Antibody Fv variants against the bacterial protein YbaQ

Target, the putative HTH-type transcriptional regulator YbaQ: MIPENRIPSHPGKILKEEFLDELGVSQVAFAAHIKVPVQRVNEIVRGKRGITSDTAWLLAQALDTTPEFWLNLQGTYDLALNRPERRIEKLRMAS

Starting Fv: VH: QVQLVQSGAEVKKPGASVKVSCKASGYNFIFYRIHWVRQAPGQGLEWMGYIGNRPRKIKYAQNFQDRVTMTRDTSISTAYMELSRLRSDDTAVYYCARSGRFGIISGLDYWGQGTTVTVSS VL: DIVMSQSPSSLSASVGDRVTITCKSSQSLFDSGYFKNSLAWYQQKPGKSPKLLIYWASTRASGVPDRFSGSGSGTDFTLTISSLQPEDFATYYCQQSRSGYTFGQGTKLEIK

Predicted starting complex, target first:
């Protein structure tokens, strides 16, 4: 499922480019609207902070999405970033 | 409940312009782009462009870039498409359609009823 | 510009048949931001507006019957109707949204 040698965009890039920029809303104004420090929004946008379930609910309410939308983006990013170096064999079925 | 209602049919002469309106209801207009798609008689669908919200996000299909203008009036939830320097091959049904923001729905999920524009000498 | 090619351009089938329509794009439709392919399928009946069937290549839109499914990735995509019904007589379009919005030329499905 996750392509080798590809890193998806951090969900913060999608927040900035597909939502805030499209709507014409600054990070300062958005942070004020969802009642969090602007640093939290800035760190998410810059890819320095992940989207937790709390943040996913705030984004979903403010931006007319589901919270799952944001968590799925974060999960895909995390999986791509944390590809295992060690291979684990599948469990074998007993006959 | 989501509705896109378009203005009525138009008959135009070559060289004229036409402006079609698309009134939206049942959703928050500022969160969604409005696209314009046309269909000549017996032909397929041809995308013309979209208009988003602020900062005024507009993209025109290359074939229409010199002749199309898309605008919107948020106070009355209405989008407009104006096509200038009409020719007979602009005869078509013109649709407006809504897309969600990228990532939620990648297609055009609600469509207007279409506006027939006939260009004849 | 991304060119979309559908095949066949028309097809006749009987009620109950499994029908497959293909769509090829001139460039990959994979979006690495969303990890999904930016491909949609529409149904259009004569005199009516198009109706969204499938988005993100394989996600069924709300209210669309289970017999409609989408598959494929990259440049090759398929719409399948698993058991054709009389109301499925229509023209079907694929559409990319990776770069601009381009439709395939359509596939007219006729019921025998």

Numbering is sequential along each chain, not by an antibody scheme. Binder residues carry VH or VL, and residues without a chain label belong to the target. Every structure and outcome here comes from prediction, and none from an experiment.

The site includes an acidic helical stretch, where Glu18, Asp21 and Glu22 lie among the hydrophobic Ile14, Phe19 and Leu23. It extends to the loop from Asp64 to Thr66, the helical residues Leu63, Phe69 and Thr76, and an N-terminal loop around Arg6 and Pro8. At the start, VH Arg33 forms a salt bridge with Glu22, VH Phe31 rests on Leu23, Leu63 and Asp64, CDR-H3 reaches Glu18 and Phe69, and CDR-L1 covers the N-terminal side.

Once VL F30W is introduced, the predicted interaction stays about the same. In CDR-L1, VL Phe30 lies against Arg6, and the larger tryptophan keeps that contact while reaching Pro3. The extra surface brings no evident benefit, and the starting design remains the best so far.

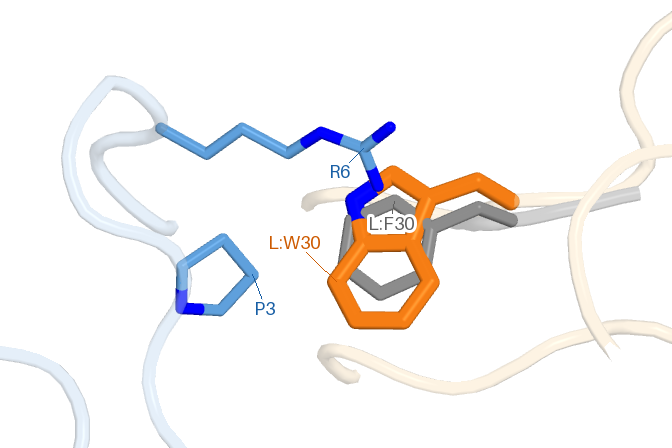
VL F30W beside target Pro3 and Arg6, with the old side chain in gray, the new one in orange and target residues in blue. Throughout, dashed lines are the polar contacts of just the one model drawn; some don't hold up in repeat predictions, and the text doesn't count them.

Consider VL Y34R, which tends to leave predicted binding alone. The CDR-L1 tyrosine touches Ile14, Glu18 and Phe69. Arginine keeps Ile14, loses Phe69 and forms a salt bridge with Glu18, while a hydrogen bond appears between the backbones of VL Gly33 and Ser9. The polar gains may offset the lost aromatic packing. The swap is not kept.

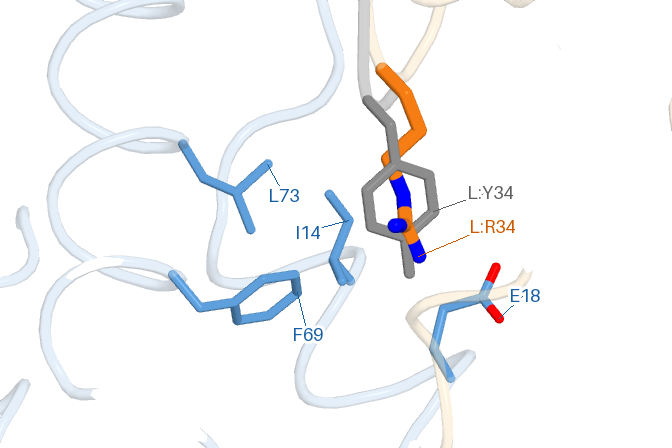
VL Y34R with target Ile14, Glu18, Phe69 and Leu73.

As long as VH K57Y and VH I104E are both included, the binder is predicted to outbind the best design so far. In CDR-H2, VH Lys57 touches Glu22, whereas tyrosine lies across both Asp21 and Glu22. In CDR-H3, VH Ile104 meets Thr65 and Phe69, whereas glutamate keeps Phe69, settles against Thr66 and hydrogen-bonds to it. The backbone bond from VL Gly33 to Ser9 appears here too. Broader packing and new hydrogen bonding could each help, but this variant cannot separate them. Both swaps are carried forward.

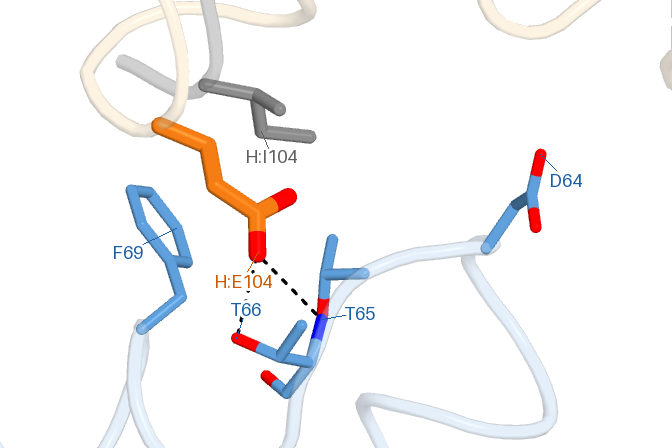
VH I104E with target Asp64, Thr65, Thr66 and Phe69.

VL F35V on the binder: predicted binding is flat against the best design so far. VL Phe35, in CDR-L1, spreads over Ile2, Pro3, Arg6, Ile7, Pro8, Thr76 and Ala80. Valine retains only Pro3, Pro8 and Thr76, and VH Phe102 loses touch with Glu22. A smaller hydrophobic group apparently covers enough of this patch. Phenylalanine stays.

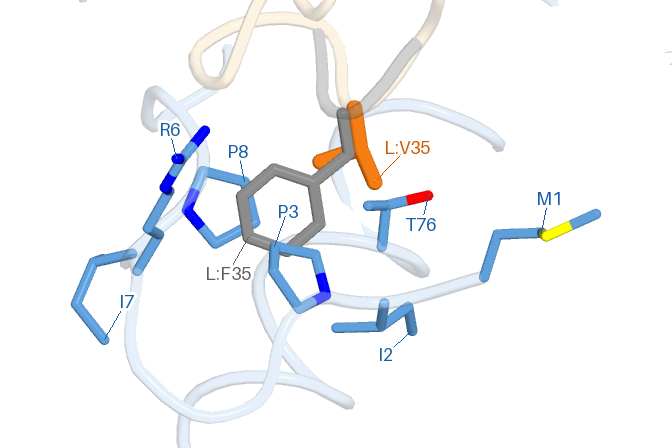
VL F35V with target Met1, Ile2, Pro3, Arg6, Ile7, Pro8 and Thr76.

The VH Y57F variant is compared with the best design so far, and its computed binding is judged equivalent. Phenylalanine covers Asp21 and Glu22 just as tyrosine does, although the contact between VH Phe102 and Glu22 again drops out. This suggests that the ring matters more than its hydroxyl. Tyrosine is retained.

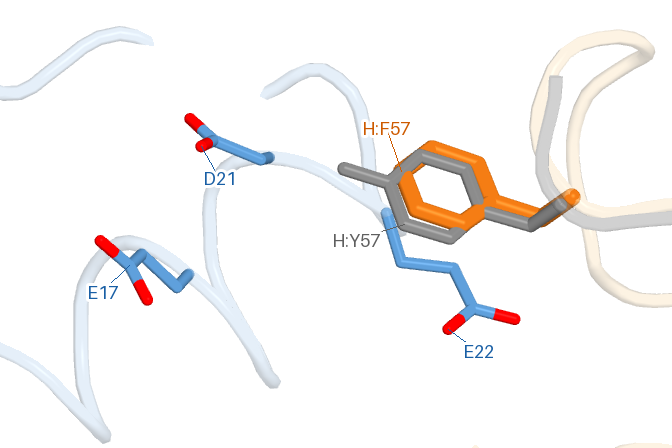
VH Y57F with target Glu17, Asp21 and Glu22.

Of the two, the best design so far and the VH F31W variant, the better predicted binder is the existing design. Tryptophan keeps this CDR-H1 position's contacts with Leu23, Leu63 and Asp64 and adds Ala62. Next to it, however, VH Ile30 loses Leu23 and VH Tyr32 loses its hydrogen bond to Asp64. The backbone bond to Ser9 also shifts from VL Gly33 to VL Ser32. The bulkier ring probably unsettles its neighbours, and the swap is dropped.

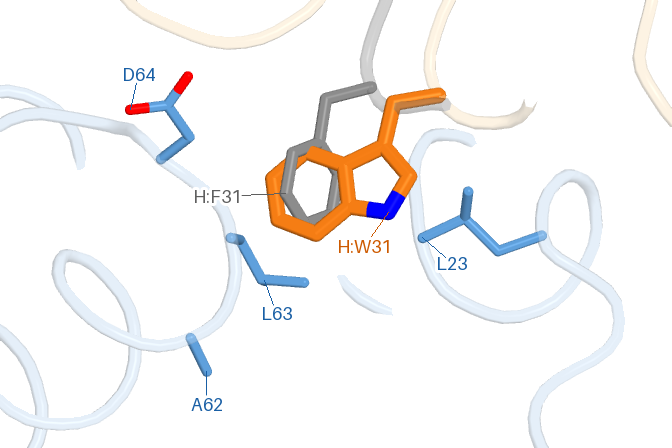
VH F31W with target Leu23, Ala62, Leu63 and Asp64.

Once VH F102G is introduced, the modelled interaction strengthens. The CDR-H3 phenylalanine sits against Glu18 and Glu22, while glycine only grazes Glu18 and Phe19, and the adjacent VH Arg101 now leans on Glu22. A large nonpolar ring may be a poor fit between these carboxylates, or its removal may let the loop settle more favorably. Glycine is carried forward.

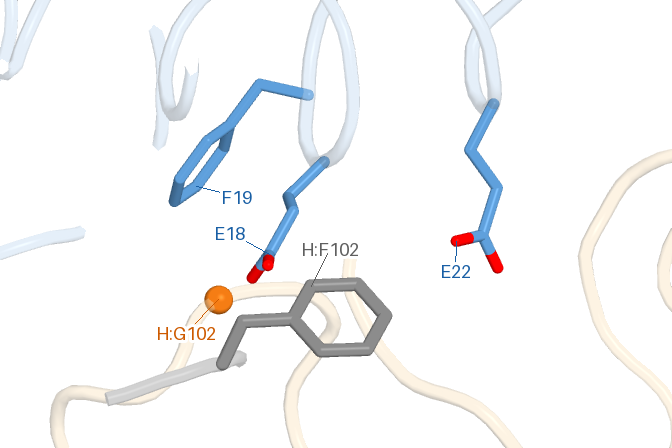
VH F102G with target Glu18, Phe19 and Glu22.

Consider VH E104M, which tends to worsen predicted binding. VH Glu104 hydrogen-bonds to both the backbone and the side chain of Thr66, while resting against that residue and Phe69. Methionine touches Thr65 and Phe69, as the original isoleucine does, and makes neither bond. The target loop seems to reward a good hydrogen-bond acceptor over packing alone, so glutamate stays.

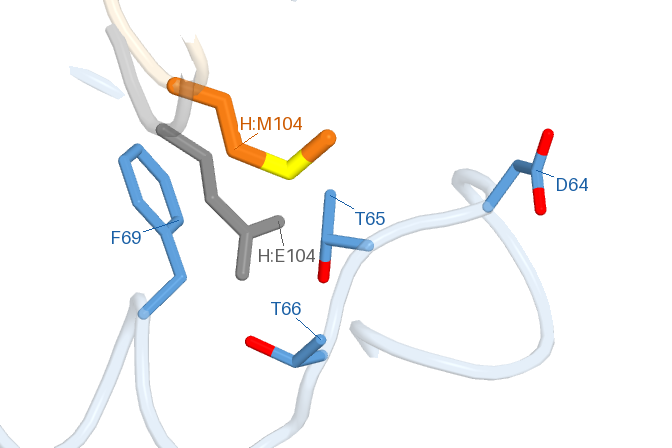
VH E104M with target Asp64, Thr65, Thr66 and Phe69.

As long as VH I105K is included, the binder is expected to underperform the best design so far. Neither isoleucine nor lysine holds a lasting contact with the target from this CDR-H3 position, and the only new contact is between VH Glu104 and Thr65. The contacts do not explain the result. Isoleucine is retained.

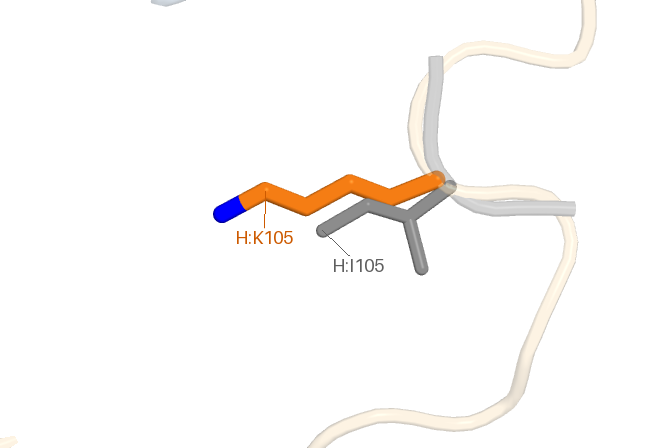
VH I105K, with no target residue near enough to be drawn.

VL F35G on the binder: computed binding is down against the best design so far. The ring's broad contact with the N-terminal segment, Thr76 and Ala80 gives way to a faint brush with Met1, Pro3 and Pro8. Since valine is tolerated, the position appears to need some hydrophobic side chain, though not necessarily a ring. Glycine may also loosen the loop. The swap is not kept.

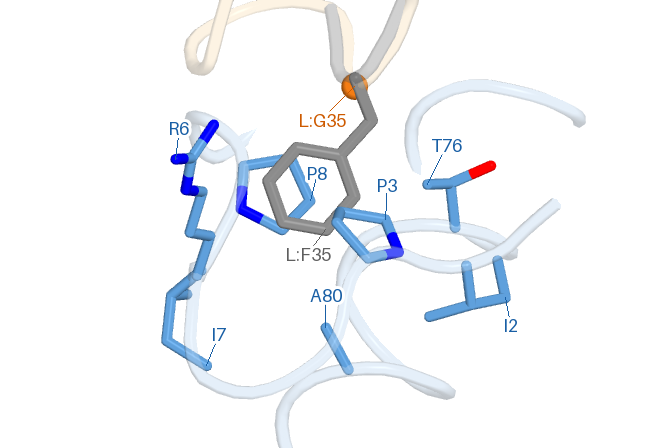
VL F35G with target Ile2, Pro3, Arg6, Ile7, Pro8, Thr76 and Ala80.

The VH G102V variant is set against the best design so far, and its predicted binding comes out about equal. Valine rests on Phe19. VH Arg101 gives up its packing against Glu22 and hydrogen-bonds to the backbones of Leu63 and Asp64, while the VH Asn53 backbone bonds to Glu22. Because valine matches glycine, the earlier gain more likely reflects removal of the ring than a need for glycine's flexibility. Glycine stays.

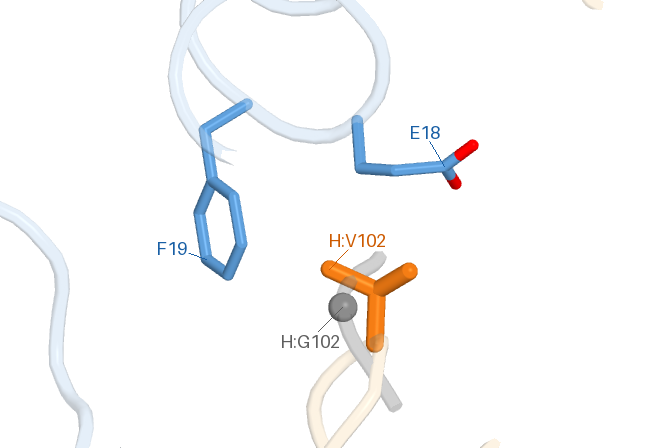
VH G102V with target Glu18 and Phe19.

Of the two, the best design so far and a variant combining VH F31Y with VH R101A, neither is predicted to bind better. VH Tyr31 keeps Leu23 and Leu63, loses Asp64 and hydrogen-bonds to the Ala62 backbone. VH Ala101 still touches Glu22 but lacks the arginine's salt bridge to it and the contact with Leu23. The VH Gly103 backbone gains a bond to Glu18. The swaps may each be neutral or may cancel, and neither is kept.

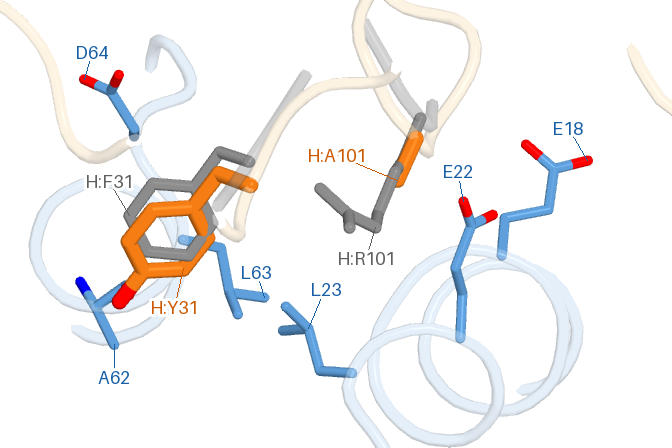
VH F31Y and VH R101A with target Glu18, Glu22, Leu23, Ala62, Leu63 and Asp64.

Once VH Y57K and VL F35Y are introduced together, the predicted interaction weakens sharply. VH Lys57 touches Glu22 but no longer covers Asp21. VL Tyr35 hydrogen-bonds to the Arg6 backbone and keeps Arg6, Pro8 and Thr76, but loses Ile2, Pro3, Ile7 and Ala80. VL Phe30 also parts from Pro3. Packing thins at both sites, so this variant alone cannot assign the loss to either swap. Both are dropped.

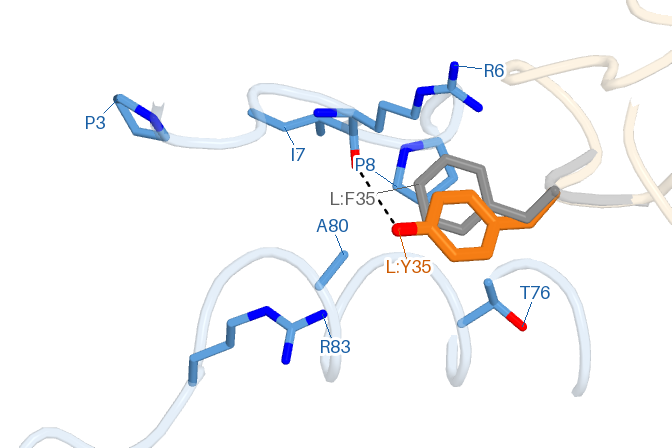
VL F35Y with target Pro3, Arg6, Ile7, Pro8, Thr76, Ala80 and Arg83.

Consider VH Y57D, which makes predicted binding far worse. The ring lying over Asp21 and Glu22 is replaced by a short carboxylate close to the like charge of Glu22. VH Arg101 loses its packing against Glu22, while VH Arg54 picks up Leu23. Charge repulsion on top of lost ring contact is the likely cause. Tyrosine stays.

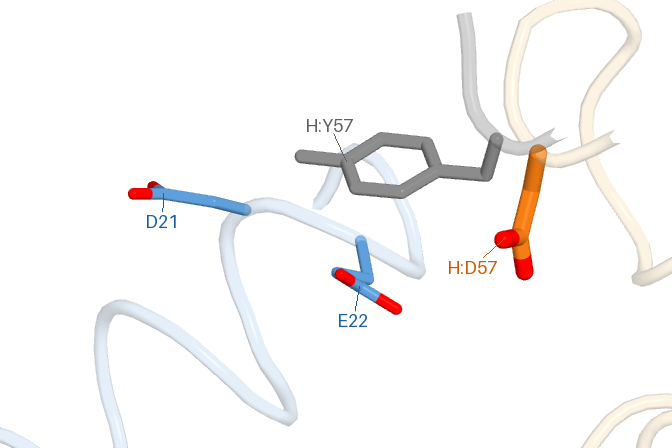
VH Y57D with target Asp21 and Glu22.

As long as VH R101M is included, the binder is expected to outbind the best design so far. Arginine lies along Glu22 and Leu23 and forms a salt bridge with Glu22. Methionine still touches both and also reaches Phe19. The salt bridge goes, as does the hydrogen bond from VH Tyr32 to Asp64. Covering the helix's hydrophobic residues seems to be worth more, perhaps because VH Arg33 already pairs with Glu22. Methionine is carried forward.

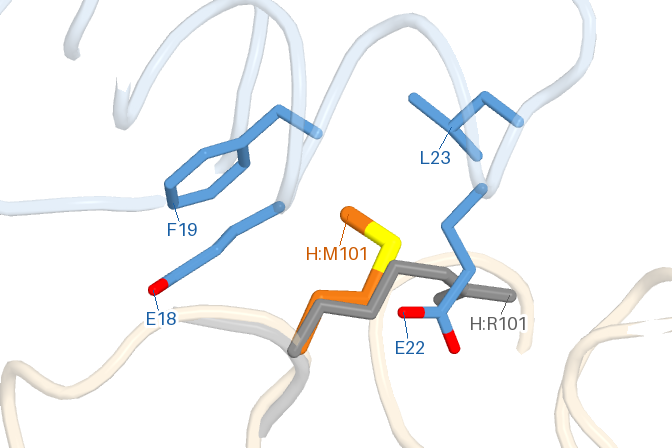
VH R101M with target Glu18, Phe19, Glu22 and Leu23.

VL F35Y alone on the binder: predicted binding is level with the best design so far. Tyrosine keeps the phenylalanine's contacts with Arg6, Ile7, Pro8, Thr76 and Ala80, adds Ile2 and Pro3, and hydrogen-bonds to the backbones of Pro3, Arg6 and Ile7. These bonds may only repay the cost of taking the hydroxyl out of water. The result points to VH Y57K as the likelier cause of the earlier paired loss, although the background and the tyrosine's contacts differ here. Phenylalanine stays.

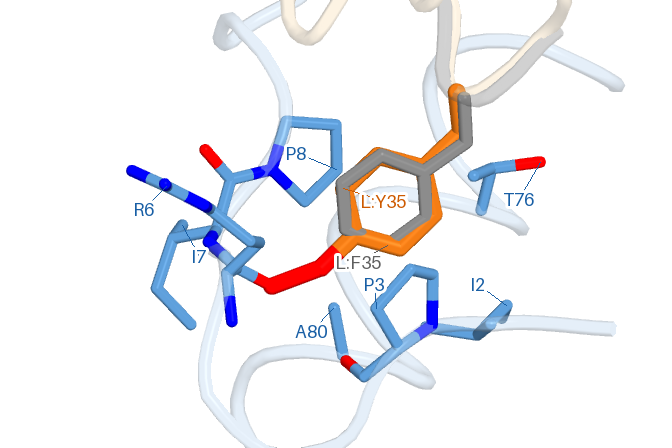
VL F35Y with target Ile2, Pro3, Arg6, Ile7, Pro8, Thr76 and Ala80.

The best design overall carries VH K57Y, R101M, F102G and I104E, with VL unchanged. It is predicted to bind far better than the start, and its interface is modelled with confidence.

Final Fv: VH: QVQLVQSGAEVKKPGASVKVSCKASGYNFIFYRIHWVRQAPGQGLEWMGYIGNRPRYIKYAQNFQDRVTMTRDTSISTAYMELSRLRSDDTAVYYCARSGMGGEISGLDYWGQGTTVTVSS VL: DIVMSQSPSSLSASVGDRVTITCKSSQSLFDSGYFKNSLAWYQQKPGKSPKLLIYWASTRASGVPDRFSGSGSGTDFTLTISSLQPEDFATYYCQQSRSGYTFGQGTKLEIK

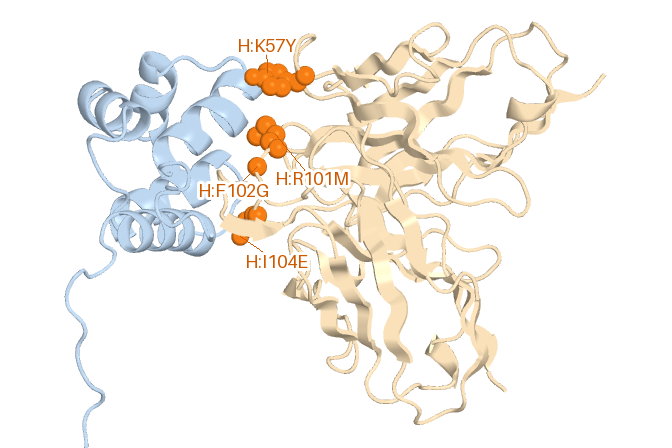
The whole final complex, with the target in pale blue, the binder in pale orange and the side chains that differ from the start as orange spheres.

Along the acidic helix, the predictions favor close packing around a retained salt bridge from VH Arg33 to Glu22. They favor an aromatic ring at VH 57, tyrosine or phenylalanine, over Asp21 and Glu22, a flexible hydrophobic methionine at VH 101 reaching Phe19 and Leu23, and a small residue such as glycine or valine at VH 102. At the Thr66 loop they favor glutamate at VH 104 as a hydrogen-bond acceptor.

A phenylalanine-sized ring at VH 31 suits Leu23 and Leu63, and VL 35 needs a side chain that covers Pro8 and Thr76, with phenylalanine, tyrosine and valine each serving in the models. VH Ile30, VH Arg54, VL Gly33 and VL Tyr34 complete the interface, and arginine is tolerated at the last of these.

The predictions disfavor aspartate and probably lysine at VH 57, tryptophan at VH 31, phenylalanine at VH 102, methionine at VH 104, lysine at VH 105 and glycine at VL 35. Extra contacts with the target's N-terminal segment bring no clear predicted gain.